# A nanobody interface with an XRE family transcriptional regulator

Target, an XRE family transcriptional regulator, possibly a single domain: MTTSSRVKALLELTETDQNTFAAAFGMTTPQAMNNKLRRDSWSARDLAKAAALCGAKLAFILPDGSQLILAPDEE

Starting binder, a nanobody of 126 residues: QVQLVESGGGPVEAGGSLRLSCAASGRTSDIWLMAWFRQAPGKEREFLSVLFWQVGSTSIADSVKGRFTMSRDPAKITVYLQMNGLKPEDTAVYYCAALPPGGRLNAFDSSTYADWGQGTQVTVSS

The predicted pose of the binder on its target:
């Protein structure tokens, strides 16, 4: 189970176009995003940004079911 | 609902420059993407550029890369399209559009954008 497989699932579940997602990371070609997916090179900062771009949130799910949200860096 | 108002269009000589503005108002917390499209007579709406509001990055269509740049003023909730080296084939109505969170997210597909401005005419004479 790779982080990239989770990111792909995020895109599918949120109906986010992969080329749109790639553009938000400053990637101008589909190949650049495919390379990042292949290398599985996702920082926590990348994942928070990925969630935000797709209208989702990155969180720790605590033992009581509550969530600790990890937001992306503000501009 | 977000209201969008474009300005800055008009006639310009070939080789000239224009800067278009699009000011957003209303429920501006619902802005996820802002984009520029254009529509020449008899043609479909063409994607030009997008700004990803949450992260501030932009993407420019290959057809105008190197000539057009997109930027924003977040204090005024305004985006800009700087157009340099204008050519007669750039003649079109230029539209600003906004895409809210929660729906299908495709920056390049005009049908995903919920709010549109009225358009501003750019006419490039040879």
């Amino acid at each position: 189970m790779t982080t990239s497989s989770r990111v792909k699932a995020l895109l599918e579940l949120t109906e986010t176009d992969q080329n749109t997602f790639a553009a938000a990371f400053g990637m101008t070609t589909p190949q650049a995003m495919n390379n990042k997916l292949r290398r599985d090179s996702w920082s926590a900062r990348d994942l928070a940004k990925a969630a935000a771009l797709c209208g989702a949130k990155l969180a720790f799910i605590l033992p009581d079911g509550s969530q600790l949200i990890l937001a992306p860096d503000e501009e | 609902q977000v209201q969008l108002v474009e300005s800055g269009g008009g006639p310009v000589e070939a080789g000239g420059s224009l800067r278009l503005s699009c000011a957003a108002s209303g429920r501006t917390s619902d802005i996820w993407l802002m984009a520029w499209f254009r529509q020449a007579p008899g043609k479909e709406r063409e994607f030009l550029s997008v700004l990803f509001w949450q992260v501030g990055s932009t993407s420019i269509a290959d057809s105008v890369k190197g000539r057009f740049t997109m930027s924003r003023d977040p204090a005024k909730i305004t985006v800009y399209l700087q157009m340099n080296g204008l050519k007669p084939e750039d003649t079109a109505v230029y539209y600003c559009a906004a895409l809210p969170p929660g729906g299908r997210l495709n920056a390049f597909d005009s049908s995903t954008y919920a709010d549109w401005g009225q358009g501003t005419q750019v006419t490039v004479s040879s």

Both chains are numbered sequentially, without an antibody numbering scheme. All structures and outcomes here are model predictions, and experiments might show otherwise.

The site has two neighbouring parts. Along the target's Glu15 to Thr20, the binder's CDR3 loop forms backbone hydrogen bonds through Leu105 and Ala107, with Phe108 resting on the target's Asn19 and Thr20. Beside this, CDR1 and CDR2 meet a largely nonpolar surface comprising the target's Ala23 and Ala24 and its stretch from Lys49 to Gly55. Each variant is built on, and compared with, the best design so far, called the incumbent.

## Across the three binding loops

The first variant combines W32F, V55R and F108Y, which together seem to hurt predicted binding. In the starting binder, Trp32 hydrogen-bonds to the backbone of the target's Leu53, Val55 lies against the target's Lys49, and Phe108 covers Asn19 and Thr20. Phenylalanine cannot donate that hydrogen bond, and arginine brings a positive charge near a lysine. Either might contribute, but the variant has no reliable pose in which to check.

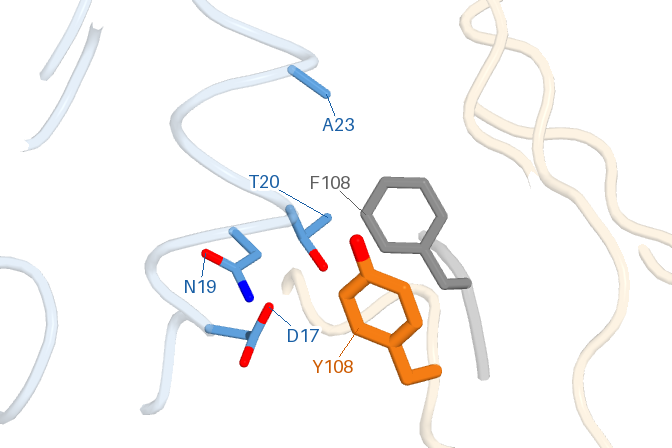
F108Y near the target's Asp17, Asn19, Thr20 and Ala23, with the old side chain gray, the new one orange and target residues blue. Only one of the repeated predictions is pictured each time, with dashes for its possible hydrogen bonds; some don't hold up in repeat predictions, and the text doesn't count them.

With S57R, L105F and F108Y, the predicted association is far weaker than in the incumbent. The binder's Ser57 had hydrogen-bonded to the backbone of the target's Ala24, and Leu105 had nestled against Thr16 and Thr20. All three replacements are larger and may crowd the interface, although the complex is too uncertain to show this.

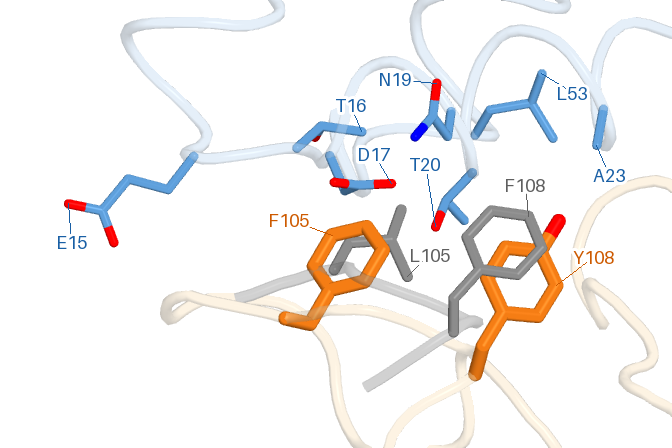
L105F and F108Y beside the target's Glu15, Thr16, Asp17, Asn19 and Thr20.

Consider next R104W, L105F and F108Y, all in CDR3. They are predicted to impair binding severely, again leaving no dependable pose. The binder's Arg104 only grazed the target's Glu15, but tryptophan removes a complementary charge and adds bulk next to the backbone hydrogen bonds. F108Y is common to all three variants, yet is never tested alone and cannot be assigned the blame. The starting design remains the incumbent.

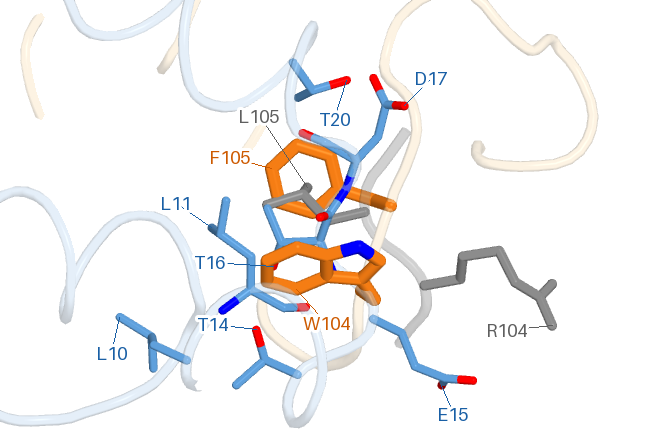
R104W and L105F, laid onto the earlier design's pose, near the target's Thr14, Glu15, Thr16, Asp17 and Thr20.

## CDR1 and CDR2 against the target's helices

Given W32L alone, the binder is expected to bind better. Tryptophan at this CDR1 position touched the target's Leu53 and Gly55 and donated a backbone hydrogen bond, whereas leucine keeps only the Gly55 contact. The hydrogen bond is evidently dispensable. A smaller nonpolar group may sit more easily here, though the contacts alone do not explain the gain. W32L is carried forward.

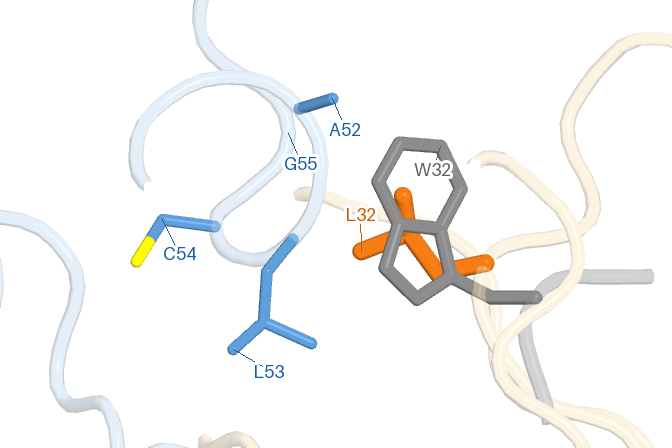
W32L opposite the target's Ala52, Leu53, Cys54 and Gly55.

With F52Y present, the binder's modelled hold loosens greatly. Phe52, in CDR2, spreads its ring over the target's Thr20, Ala23, Ala24 and Leu53. Tyrosine adds only a hydroxyl, yet no convincing pose remains. A plausible reading is that this mostly nonpolar patch offers neither room nor a partner for the polar group.

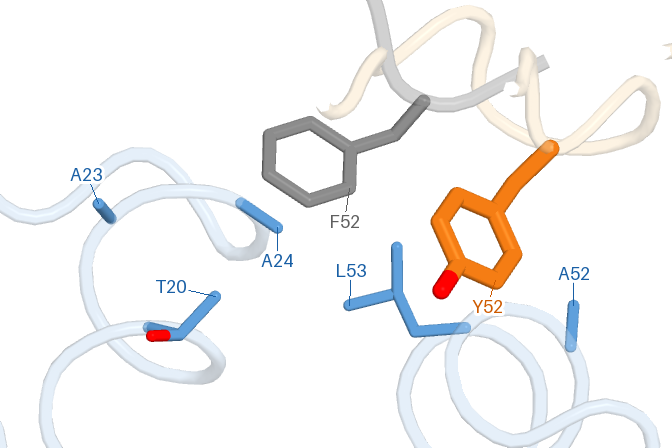
F52Y among the target's Thr20, Ala23, Ala24 and Leu53.

The change V55I, also in CDR2, appears to help predicted binding. In the incumbent, valine touches the target's Lys49 and Pro72. Isoleucine retains both and reaches Ala24 as well. Its extra carbon probably fills the space more completely while preserving a branched, nonpolar shape, which suits a proline ring and the hydrocarbon stem of a lysine. This variant becomes the incumbent.

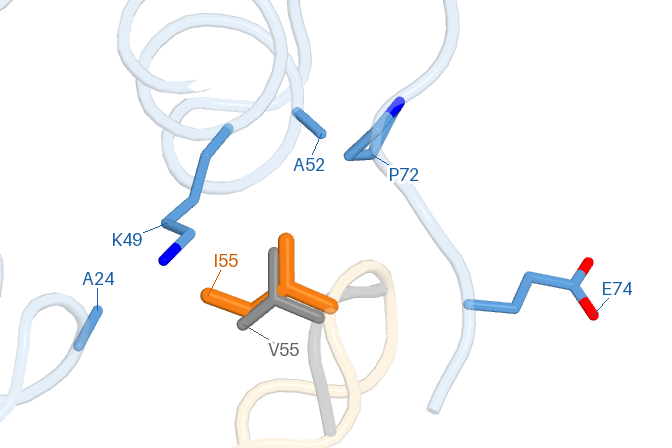
V55I with the target's Ala24, Lys49, Ala52 and Pro72.

In the Q54N variant, computed binding is about as strong as in the incumbent. The binder's Gln54 rests on the target's Ala52, and the shorter asparagine keeps this contact while adding a hydrogen bond to that residue's backbone. Meanwhile the binder's Phe52 loses touch with the target's Leu53. The effects may cancel, or both may be minor. Gln54 is retained.

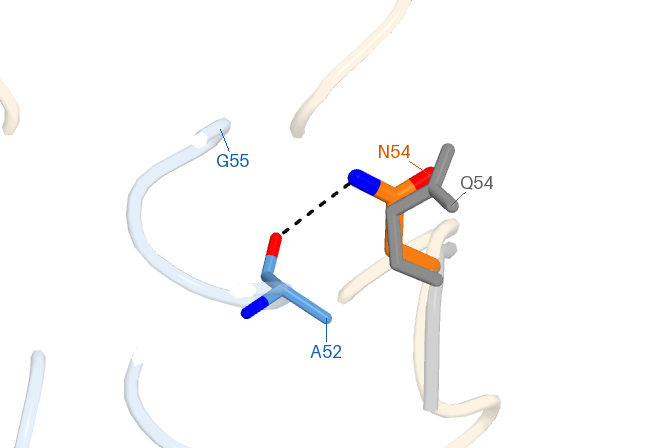
Q54N next to the target's Ala52 and Gly55.

Further along CDR2, consider G56L, S57Y and S59E. Together they are predicted to do great harm to binding. The binder's Gly56 had no stable contact, Ser57 hydrogen-bonded to the target's Ala24, and Ser59 brushed Ala23. Larger side chains could obstruct this close approach, and losing glycine could strain the loop, but without a trustworthy pose these explanations cannot be separated.

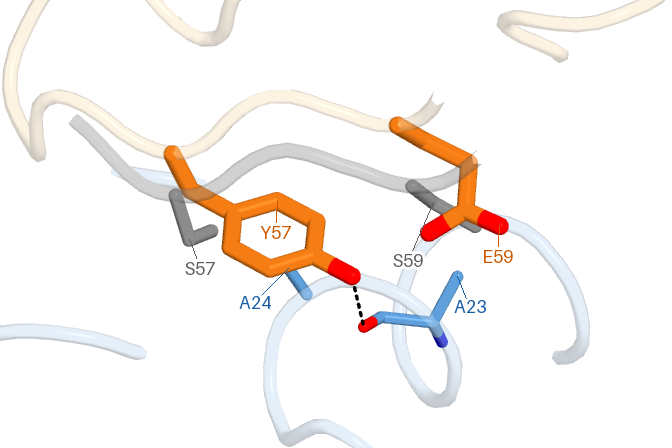
S57Y and S59E facing the target's Ala23 and Ala24.

## The margins of the interface

If the binder is given P101L, it will likely bind no differently. Pro101, in CDR3, makes no persistent contact, while leucine reaches the target's Gly55. The contact between the binder's Phe52 and the target's Leu53 again lapses. Extra nonpolar contact at this edge seems to bring no net benefit, and proline stays.

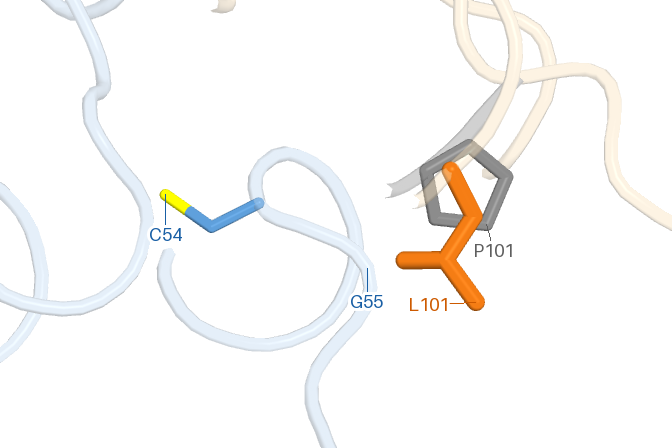
P101L near the target's Cys54 and Gly55.

With D30S, W53S and T112V present, one in each CDR, the predicted hold tightens. None of these binder positions steadily touches the target before or after, and Phe52 once more loses the target's Leu53, so the contacts do not account for the result. Removing a charge and a bulky ring might influence the loops indirectly, but no single change can be credited. All three are carried forward.

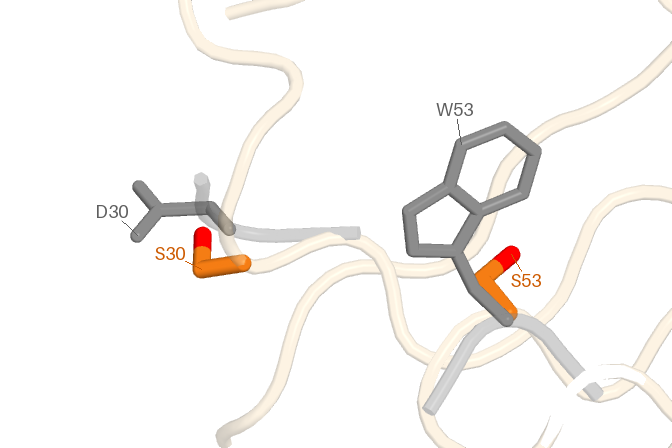
D30S and W53S, with no target residue close enough to be drawn.

## Contacts around the target's Ala24, Leu53 and Gly55

The combination L32W, L33I and N106S seems very damaging to predicted binding. The restored tryptophan regains its hydrogen bond to the target's Leu53, and the binder's Phe52 and Leu105 also pick up that residue, while Ile55 exchanges it for Ala24. Position 33 stays out of contact. In CDR3, Ser106 only skims the target's Asp17, against which asparagine had packed, and Phe108 loses Thr20. Both the returning bulk and the looser CDR3 could contribute.

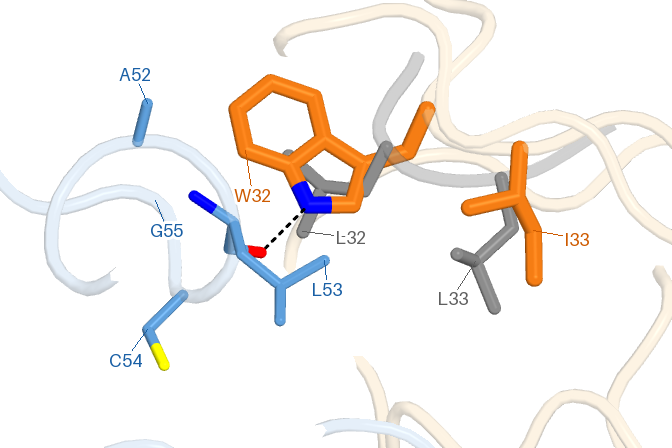
L32W and L33I beside the target's Ala52, Leu53, Cys54 and Gly55.

In the I55E variant, modelled binding is far weaker than in the incumbent. The binder's Ile55 by now lies against the target's Lys49, Leu53 and Pro72. Glutamate might seem a natural partner for the lysine, but it touches Gly26 instead, and the whole pose shifts. The binder's Leu32 leaves the target's Gly55, Gln54 leaves Ala52, and Ser57 loses its hydrogen bond to Ala24. New contacts elsewhere do not compensate, which suggests that position 55 serves as a nonpolar anchor.

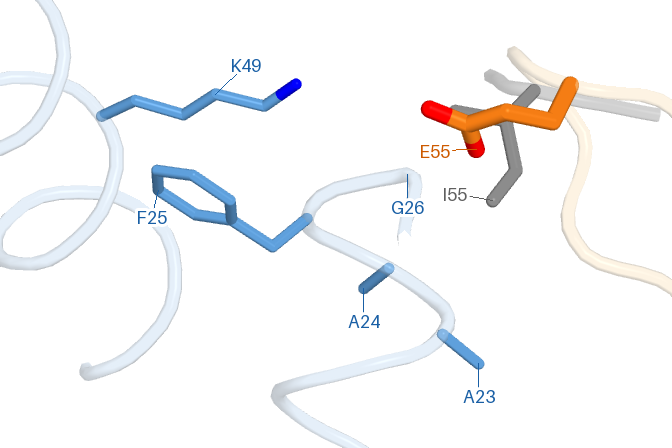
I55E, with the old binder laid onto the new pose, near the target's Ala24, Phe25, Gly26 and Lys49.

Consider now F52I, which is predicted to weaken binding sharply and yields no reliable pose. Isoleucine is nonpolar, but its shorter, branched shape probably cannot cover the target's Thr20, Ala23 and Ala24 as a flat ring does. Taken with the tyrosine variant, this suggests that both the shape of phenylalanine and its lack of polarity matter.

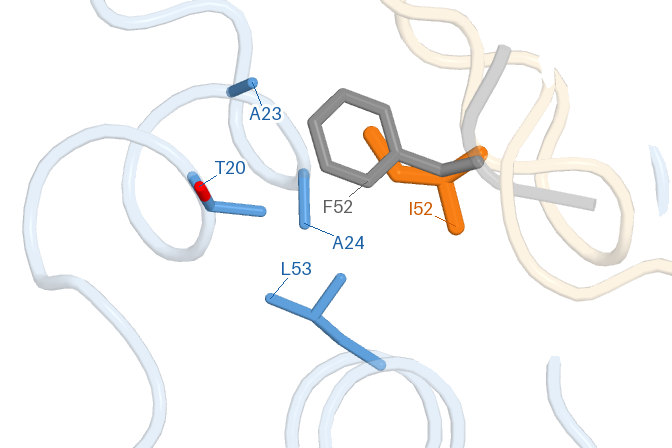
F52I over the target's Thr20, Ala23, Ala24 and Leu53.

Given L32W, Q54R and F108P, the binder is expected to bind much worse. Trp32 touches the target's Cys54 and Gly55 without its former hydrogen bond, and Arg54 keeps the Ala52 contact. Pro108 scarcely reaches the target's Thr20, where phenylalanine had covered both it and Asn19, and the adjacent Ala107 stops packing there too. As with the previous L32W combination, CDR3 packing is eroded, so the loss cannot be attributed to tryptophan alone.

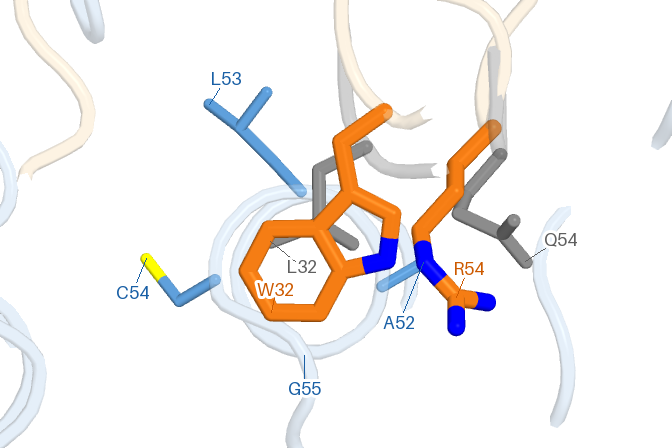
L32W and Q54R alongside the target's Ala52, Leu53, Cys54 and Gly55.

With L32M, I55D and G103S present, the computed hold slackens greatly, and the binder cannot be placed with confidence. Methionine replaces the leucine on the target's Gly55, and serine replaces a CDR3 glycine that lightly touched Thr14 and Glu15. Aspartate puts a charge where isoleucine met the target's Lys49, Leu53 and Pro72. The glutamate result makes it the likeliest cause, although it is not isolated here.

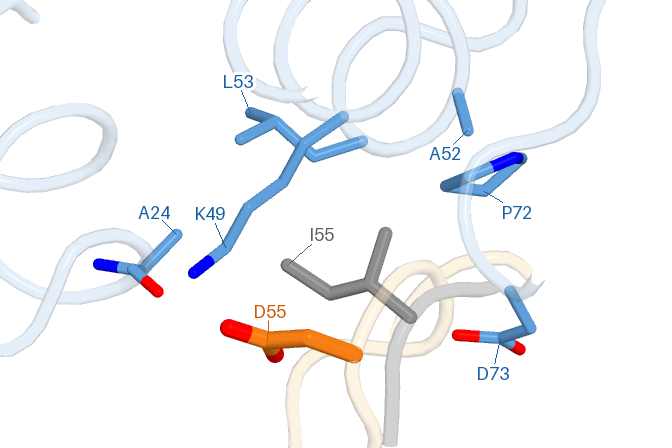
I55D, laid onto the earlier design's pose, near the target's Ala24, Lys49, Leu53 and Pro72.

The change L32Q appears to hurt predicted binding. Glutamine hydrogen-bonds to the backbone of the target's Leu53 but gives up leucine's packing on Gly55. Nearby, the binder's Phe52 regains the target's Leu53, while Ile55 trades it for Ala24. Both tryptophan and glutamine can form this hydrogen bond and both fare worse than leucine, implying that a compact nonpolar fit is worth more here.

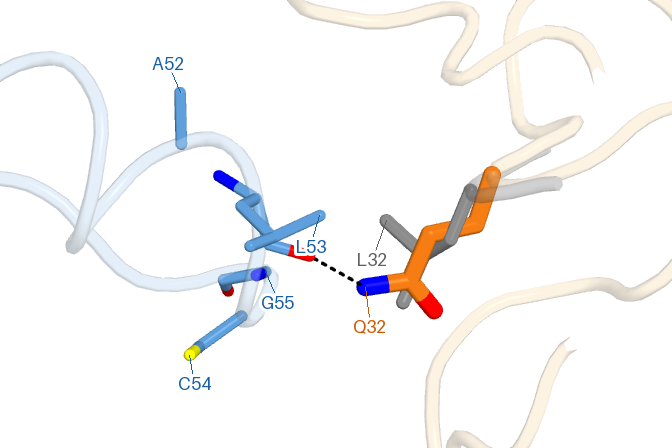
L32Q opposite the target's Ala52, Leu53, Cys54 and Gly55.

## The resulting interface

The best design carries D30S, W32L, W53S, V55I and T112V. Its interface is modelled with confidence, and it is predicted to bind far better than the starting nanobody.

Final sequence: QVQLVESGGGPVEAGGSLRLSCAASGRTSSILLMAWFRQAPGKEREFLSVLFSQIGSTSIADSVKGRFTMSRDPAKITVYLQMNGLKPEDTAVYYCAALPPGGRLNAFDSSVYADWGQGTQVTVSS

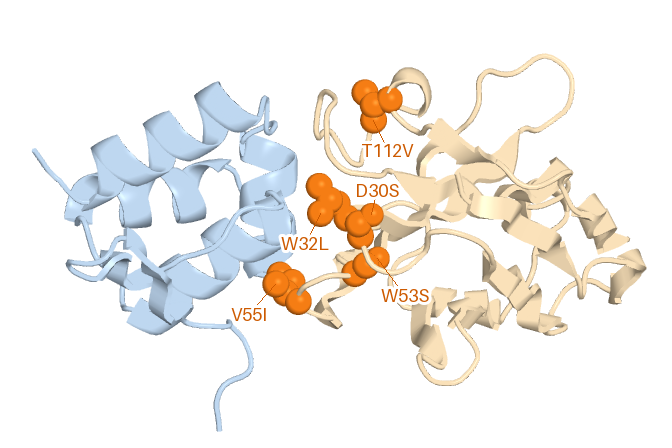
The whole final complex, with the target pale blue, the binder pale orange and side chains that differ from the start shown as orange spheres.

Against this target, the predictions favor well-fitted nonpolar side chains at three binder positions. These are phenylalanine at 52, over the target's Thr20, Ala23 and Ala24; isoleucine at 55, against its Lys49, Leu53 and Pro72; and leucine at 32, on its Gly55. Position 54 accepts either glutamine or asparagine, and position 101 either proline or leucine.

The predictions also favor preserving the binder's small Ser57, bonded to the target's Ala24, and the CDR3 segment from Arg104 to Phe108. There, Leu105 pairs its backbone with the target's Glu15 and Asp17, Ala107 bonds to Thr20, and Phe108 covers Asn19 and Thr20. The evidence is less direct, since these positions are altered only in combinations.

The changes to avoid, on these predictions, are an acidic residue at 55, a hydroxyl or a branched aliphatic substitute at 52, and several bulky replacements at once in CDR2 or CDR3. Nor do they favor giving up leucine at 32 to gain a hydrogen bond with the target's Leu53.